The target is an anti-sigma factor antagonist from Bacillota, possibly a single domain of the full protein. Its binding site combines an N-terminal strand, a neighbouring helix and loops rich in charged residues.

Target sequence: MIIFVPEELDHHGAEKIRREADQLMGSRRVKQVIFDFRETVFMDSAGIGMIMGRYKLMQSLGGKVTAIHVNQRVRRILLLSGIYKIVGIYEDTPQTTGAMYGGNRHGV

Starting nanobody (VHH) sequence: QVQLVESGGGLVQAEGSLRLSCLVSGDFLLVASMGWYRQAPGKQREFVARITSRGSTKYADSVRGRFTISKDNSKKTLYLQMGSLQPEDTAVYYCRLESVRVYWGQGTQVTVSS

Every structure and binding outcome here was computed, not measured. Residues are numbered sequentially along each chain, not by an antibody scheme.

Initially, the nanobody's CDR1 lay against the target helix around Lys16, CDR2 met the acidic loops, and CDR3 paired with the strand at target Phe4.

The first design made Arg96→Ala in CDR3, where the arginine had no steady target contact. Compared with the start, the predicted outcome was a wash. Alanine made no steady contact either, and arginine stayed.

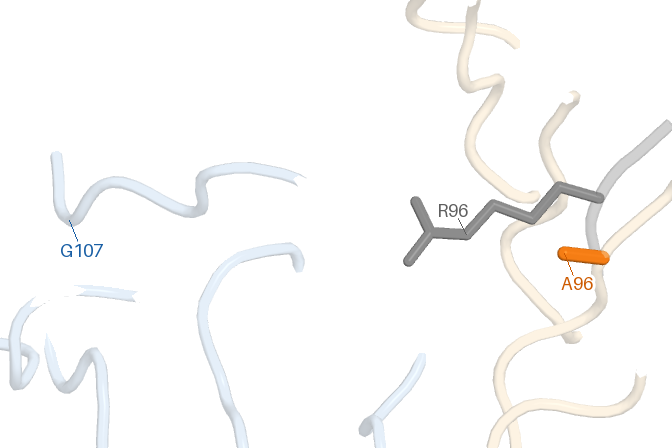
Arg96→Ala near target Gly107, with the old side chain gray, the new one orange and the target blue. These views use one predicted model apiece and draw its polar contacts as dashes; a bond that most other predictions lack is treated as absent in the text.

Ser33→Tyr + Ser99→Phe replaced a CDR1 serine hydrogen-bonded to target Glu39 and a CDR3 serine bonded to target Glu20 and the Phe4 backbone. Binding was expected to decrease. No reliable pose emerged, so crowding by either ring is only a guess.

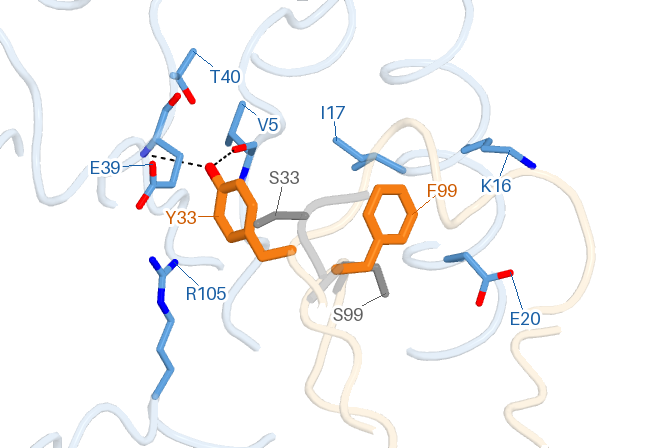
Ser33→Tyr + Ser99→Phe, with target residues including Lys16, Glu20 and Glu39.

Glu98→Met changed a CDR3 residue that rested on target Phe4, near the like-charged Glu39. The modelled complex appeared as stable as before. Methionine kept the Phe4 contact, suggesting that the charge mattered little in this pose, and was not adopted.

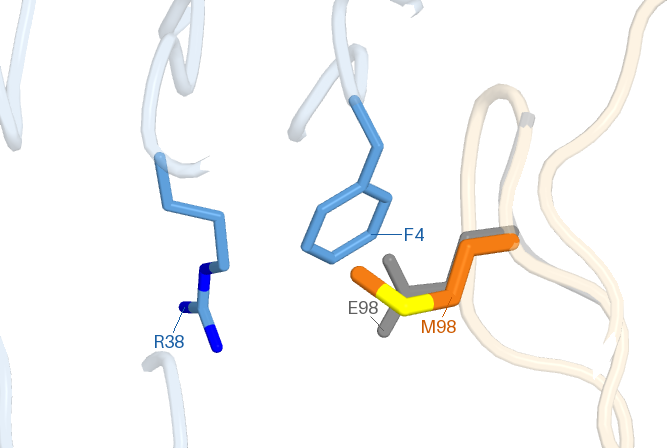
Glu98→Met beside target Phe4 and Arg38.

Arg101→Gly removed a CDR3 side chain that only grazed target Ile2 and Phe4. It was predicted to favor binding and gave the new working design. Glycine formed a backbone hydrogen bond with target Ile2, while binder Val100 gained contacts with target Ile17, Glu20 and Leu24, although binder Thr52 lost its packing against target Glu7. Glycine's flexibility probably let the loop extend its pairing with the strand.

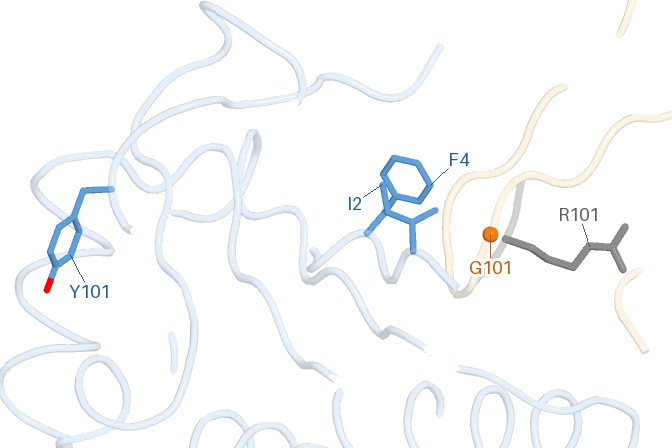
Arg101→Gly beside target Ile2, Phe4 and Tyr101.

Ser53→His + Gly101→Ile altered a CDR2 serine that brushed target Glu7 and the glycine bonded to target Ile2. Against the working design, the computed result was a large loss. The binder could not be placed with confidence. Branched isoleucine may have disturbed the strand pairing, but either substitution could be responsible.

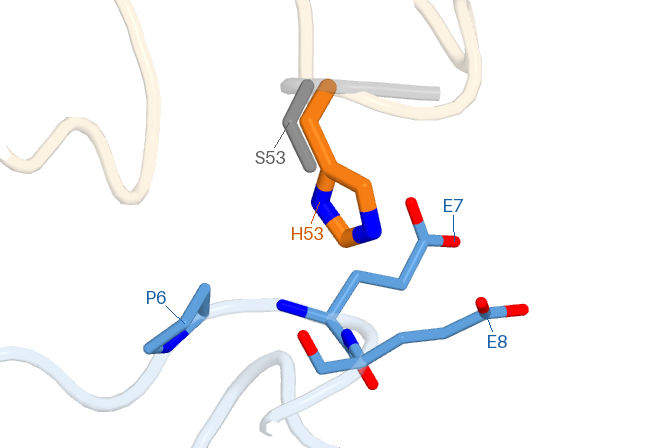
Ser53→His laid onto the earlier pose, near target Pro6, Glu7 and Glu8.

Phe28→Tyr + Leu30→Ile changed CDR1, where the phenylalanine lay against target Lys16 and Glu20 and the leucine had no steady partner. Binding was expected to increase, and both were carried forward. In a shifted pose, Tyr28 had no steady contact, while Ile30 settled against target Pro6 and Ile17. Binder Ala32 reached target Phe4, and binder Ser33 and Arg50 engaged target Arg38, though binder Val31 and Val100 gave up some contacts. The new hydrophobic packing plausibly helped, but neither substitution was tested alone.

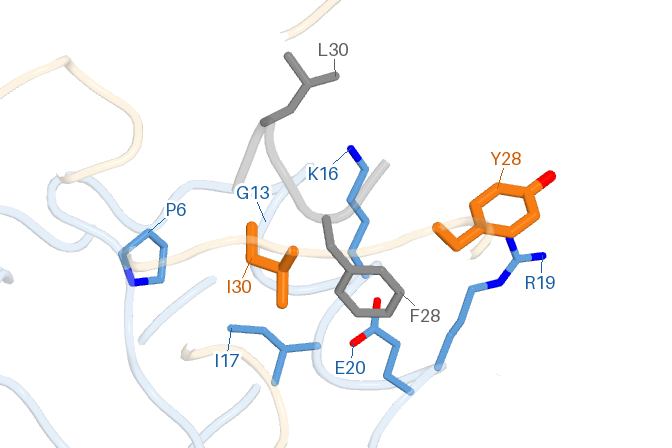
Phe28→Tyr + Leu30→Ile near target Pro6, Lys16, Ile17 and Glu20, with the old binder laid onto the new pose.

Arg54→Thr replaced a CDR2 arginine that lay against target Glu7, made a backbone hydrogen bond to it and formed a salt bridge with Glu8. The predicted complex appeared less stable than the working design. The binder sat differently, with threonine against target Gln32. Losing the charge pair probably loosened its hold on the acidic loop.

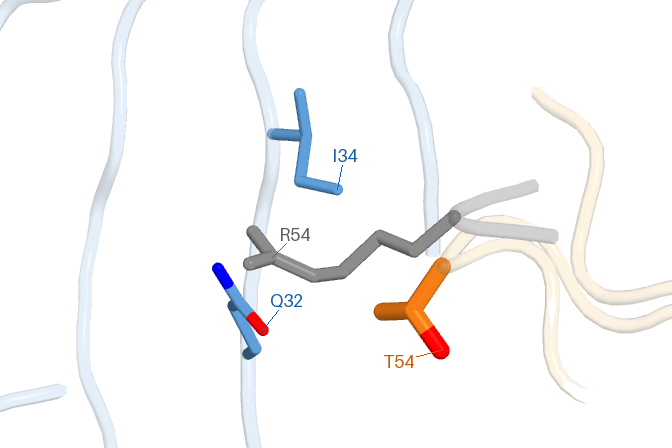
Arg54→Thr near target Gln32 and Ile34, with the old binder laid onto the new pose.

Ser99→Ala removed the hydroxyl from the CDR3 residue paired with the backbone of target Phe4. It favored binding in the prediction and joined the working design. The backbone bond persisted, binder Tyr28 gained a backbone hydrogen bond to target Lys16, and binder Ile30 added packing against target Gly13 and Lys16. The hydroxyl no longer had its original bond to target Glu20, so removing it may have allowed a closer fit.

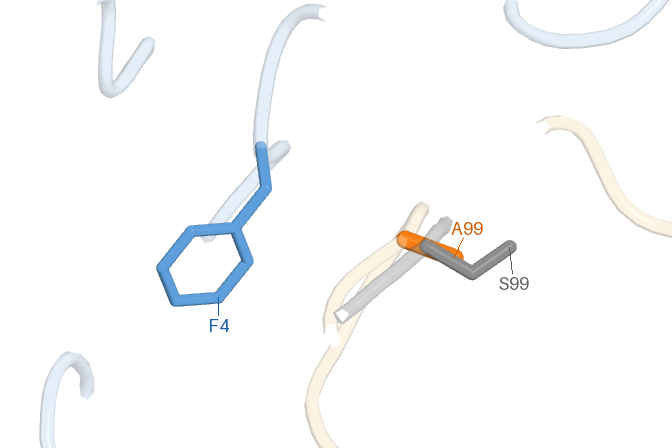
Ser99→Ala beside target Phe4, with the old binder laid onto the new pose.

Tyr28→Asp put an acid at the CDR1 position now bonded to target Lys16. The predicted outcome was neither gain nor loss, and tyrosine stayed. Aspartate kept the same backbone hydrogen bond, suggesting that the side chain contributed little.

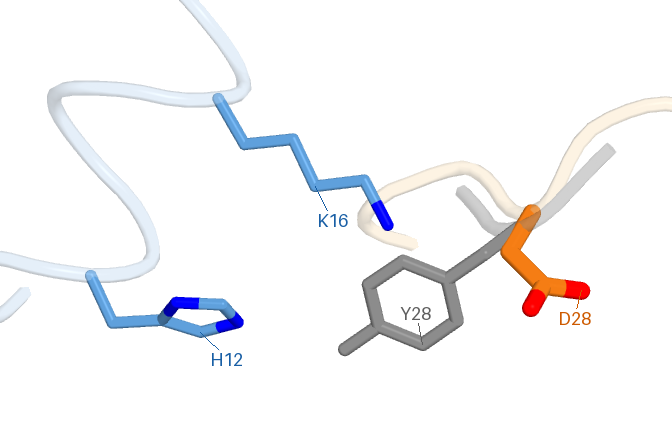
Tyr28→Asp beside target His12 and Lys16.

Ser56→Pro changed a CDR2 residue in glancing contact with target Glu7. Binding was expected to fall sharply. Proline found no steady partner, and the shifted pose broke the bonds from binder Thr52 to target Glu7 and binder Tyr28 to target Lys16. Its rigid backbone may have distorted CDR2, or the serine itself may have supported the loop.

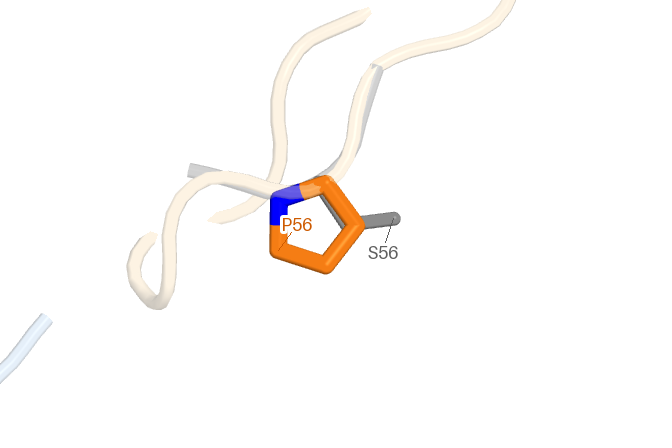
Ser56→Pro, with the old binder laid onto the new pose.

Arg50→Lys + Val100→Thr altered a CDR2 arginine that lay against target Arg38 and formed a salt bridge with Glu39, and a CDR3 valine nestled among target Ile3, Ile17, Glu20 and Ala21. The modelled complex appeared far less stable. In a different pose, lysine had no steady contact and threonine kept only Glu20. A hydroxyl probably suits that largely hydrophobic patch poorly, and lysine lacks arginine's flat guanidinium group, but the effects were not separated.

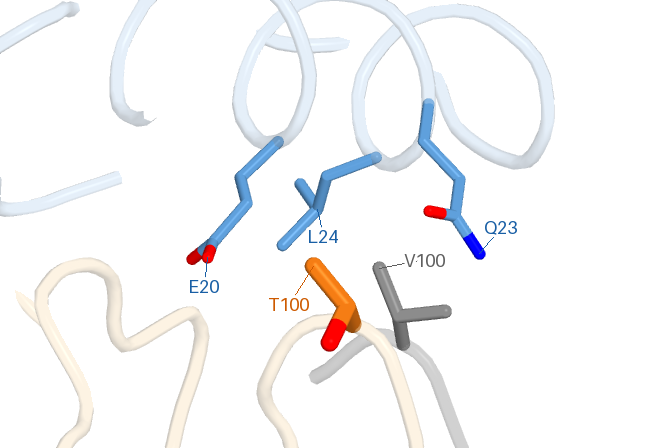
Val100→Thr near target Glu20, Gln23 and Leu24, with the old binder laid onto the new pose.

Glu98→Tyr replaced a glutamate that still rested on target Phe4 and by now formed a salt bridge with Arg38. It was predicted to disfavor binding strongly. Tyrosine kept Phe4 but lost the bridge, and binder Ile30 left target Pro6 and Gly13. Methionine had been tolerated before that bridge formed, so the charge may have become important, or the ring may have been too bulky.

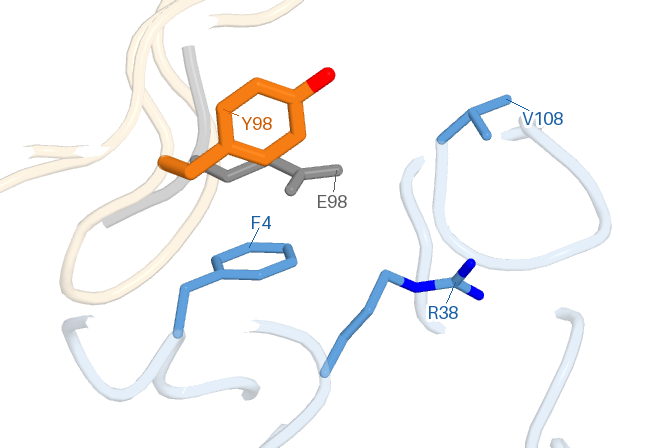
Glu98→Tyr beside target Phe4, Arg38 and Val108.

Ser53→Tyr enlarged the CDR2 serine that brushed target Glu7. Relative to the working design, the computed outcome was a large loss. There was no dependable pose to explain it, though together with the histidine design it suggests little room for a ring here.

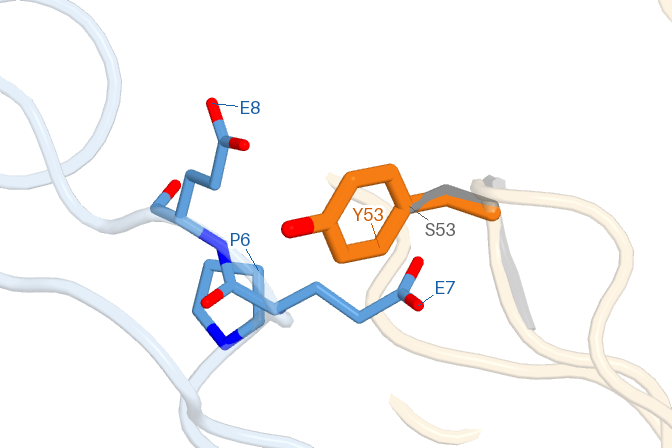
Ser53→Tyr laid onto the earlier pose, near target Pro6, Glu7 and Glu8.

Thr52→Ser + Gly101→Tyr changed a CDR2 threonine that hydrogen-bonded to target Glu7 and touched Glu39, along with the glycine paired with target Ile2. Binding was expected to drop steeply, and the binder's position became uncertain. Both designs that replaced Gly101 fared badly, consistent with a preference for glycine, but each carried a second substitution.

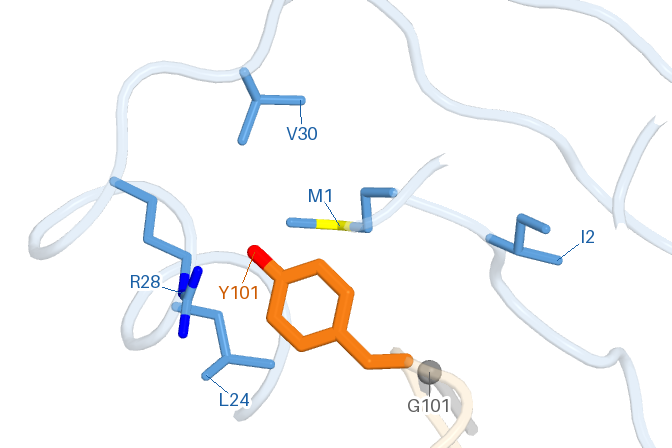
Gly101→Tyr, with target residues including Met1, Ile2 and Leu24.

Leu29→Val + Thr52→Val altered a CDR1 leucine that skimmed target Glu20 and the same threonine bonded to target Glu7. The predicted complex appeared much less stable. The binder lay differently, with Val29 just reaching target Ile2 and Phe4 and Val52 lacking steady contact. Valine has threonine's shape without its hydroxyl, so the missing hydrogen bond may have contributed.

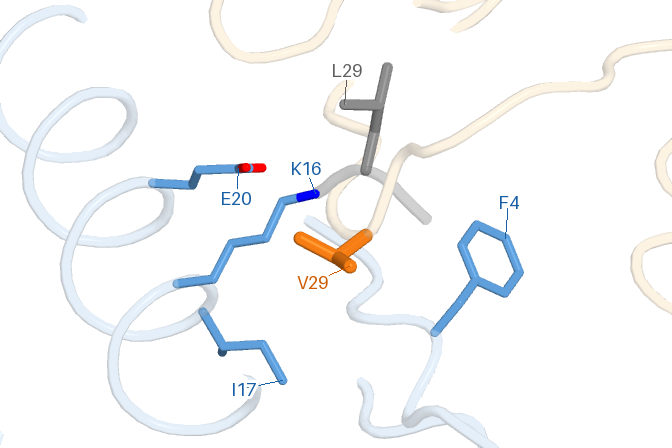
Leu29→Val near target Phe4, Lys16, Ile17 and Glu20, with the old binder laid onto the new pose.

Ser56→Asp placed a charge where serine lightly touched target Glu7. In the prediction, it strongly disfavored binding. The pose changed, and aspartate made no steady contact. Repulsion from the acidic loop is plausible, although the proline result suggests that losing serine may itself be costly.

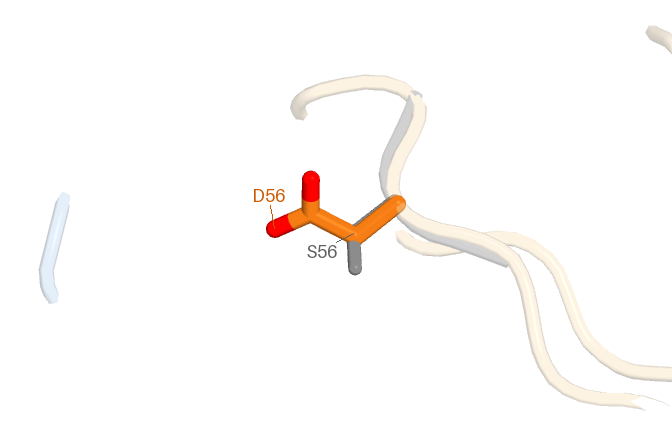
Ser56→Asp, with the old binder laid onto the new pose.

Ile30→Ser + Arg54→Val replaced the isoleucine lying against target Pro6, Gly13, Lys16 and Ile17 and the arginine holding target Glu7 and Glu8. The predicted outcome was a heavy loss. In another pose, serine only grazed target Gln95 and valine had no steady partner. Removing a hydrophobic contact and a salt bridge together probably left too little to hold the original orientation.

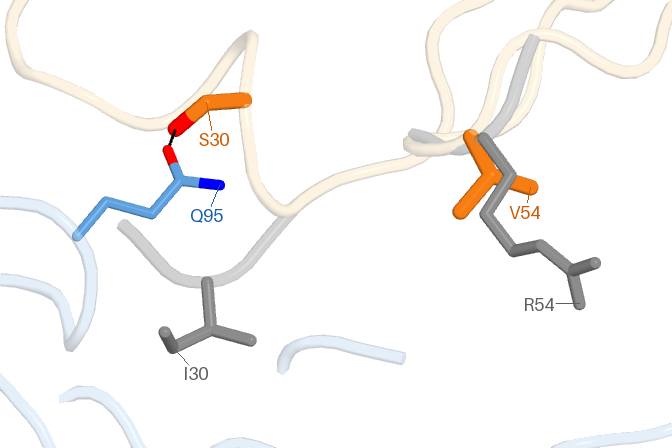
Ile30→Ser + Arg54→Val with target Gln95, and the old binder laid onto the new pose.

Arg54→Lys + Arg96→His changed the arginine paired with target Glu8 and a CDR3 arginine that now hydrogen-bonded to the backbone of target Tyr101 and Gly102. Binding was expected to decrease greatly. The pose shifted, lysine touched target Glu7 and Glu8 without a salt bridge, and histidine made no steady contact. Arginine's reach may matter at either position, since the neutral Arg96→Ala result came before Arg96 had a partner.

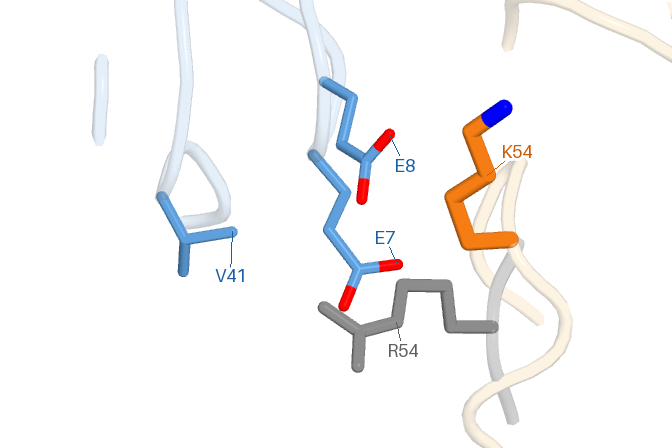
Arg54→Lys beside target Glu7, Glu8 and Val41.

The best design overall carried Phe28→Tyr + Leu30→Ile + Ser99→Ala + Arg101→Gly. It was predicted to bind far better than the start, with a confidently modelled interface.

Final sequence: QVQLVESGGGLVQAEGSLRLSCLVSGDYLIVASMGWYRQAPGKQREFVARITSRGSTKYADSVRGRFTISKDNSKKTLYLQMGSLQPEDTAVYYCRLEAVGVYWGQGTQVTVSS

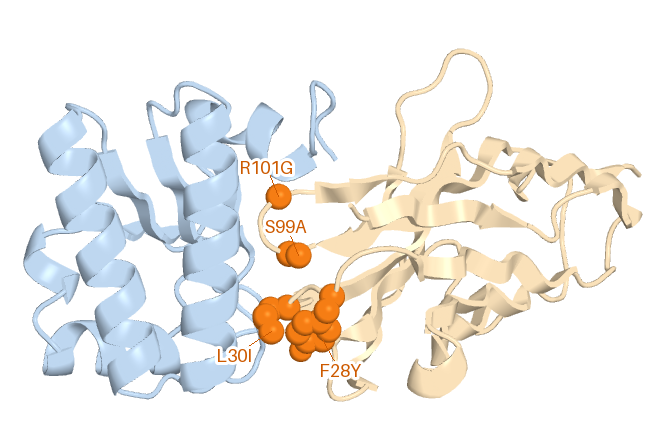
The whole final complex, with the target pale blue, the binder pale orange and the side chains that differ from the start as orange spheres.

Against this target, the predictions favor a CDR3 that pairs backbone to backbone with the N-terminal strand, using small residues, Ala99 and Gly101, opposite target Phe4 and Ile2. They favor branched hydrophobic side chains at binder positions 30 and 100, both reaching target Ile17, with binder Ala32 and Val102 against target Phe4. Around this core, the preferred binder has Arg50 for target Glu39, Thr52 for target Glu7, Arg54 for target Glu8 and Glu98 for target Arg38. Binder position 28 appears tolerant.

In the binder, the predictions disfavor rings at 53, tyrosine at 98, threonine at 54, and proline or aspartate at 56. Less certainly, because the substitutions came in pairs, they also disfavor bulk at 33, 99 or 101, polar residues at 30 or 100, replacing Thr52 or Arg96, and lysine in place of the CDR2 arginines.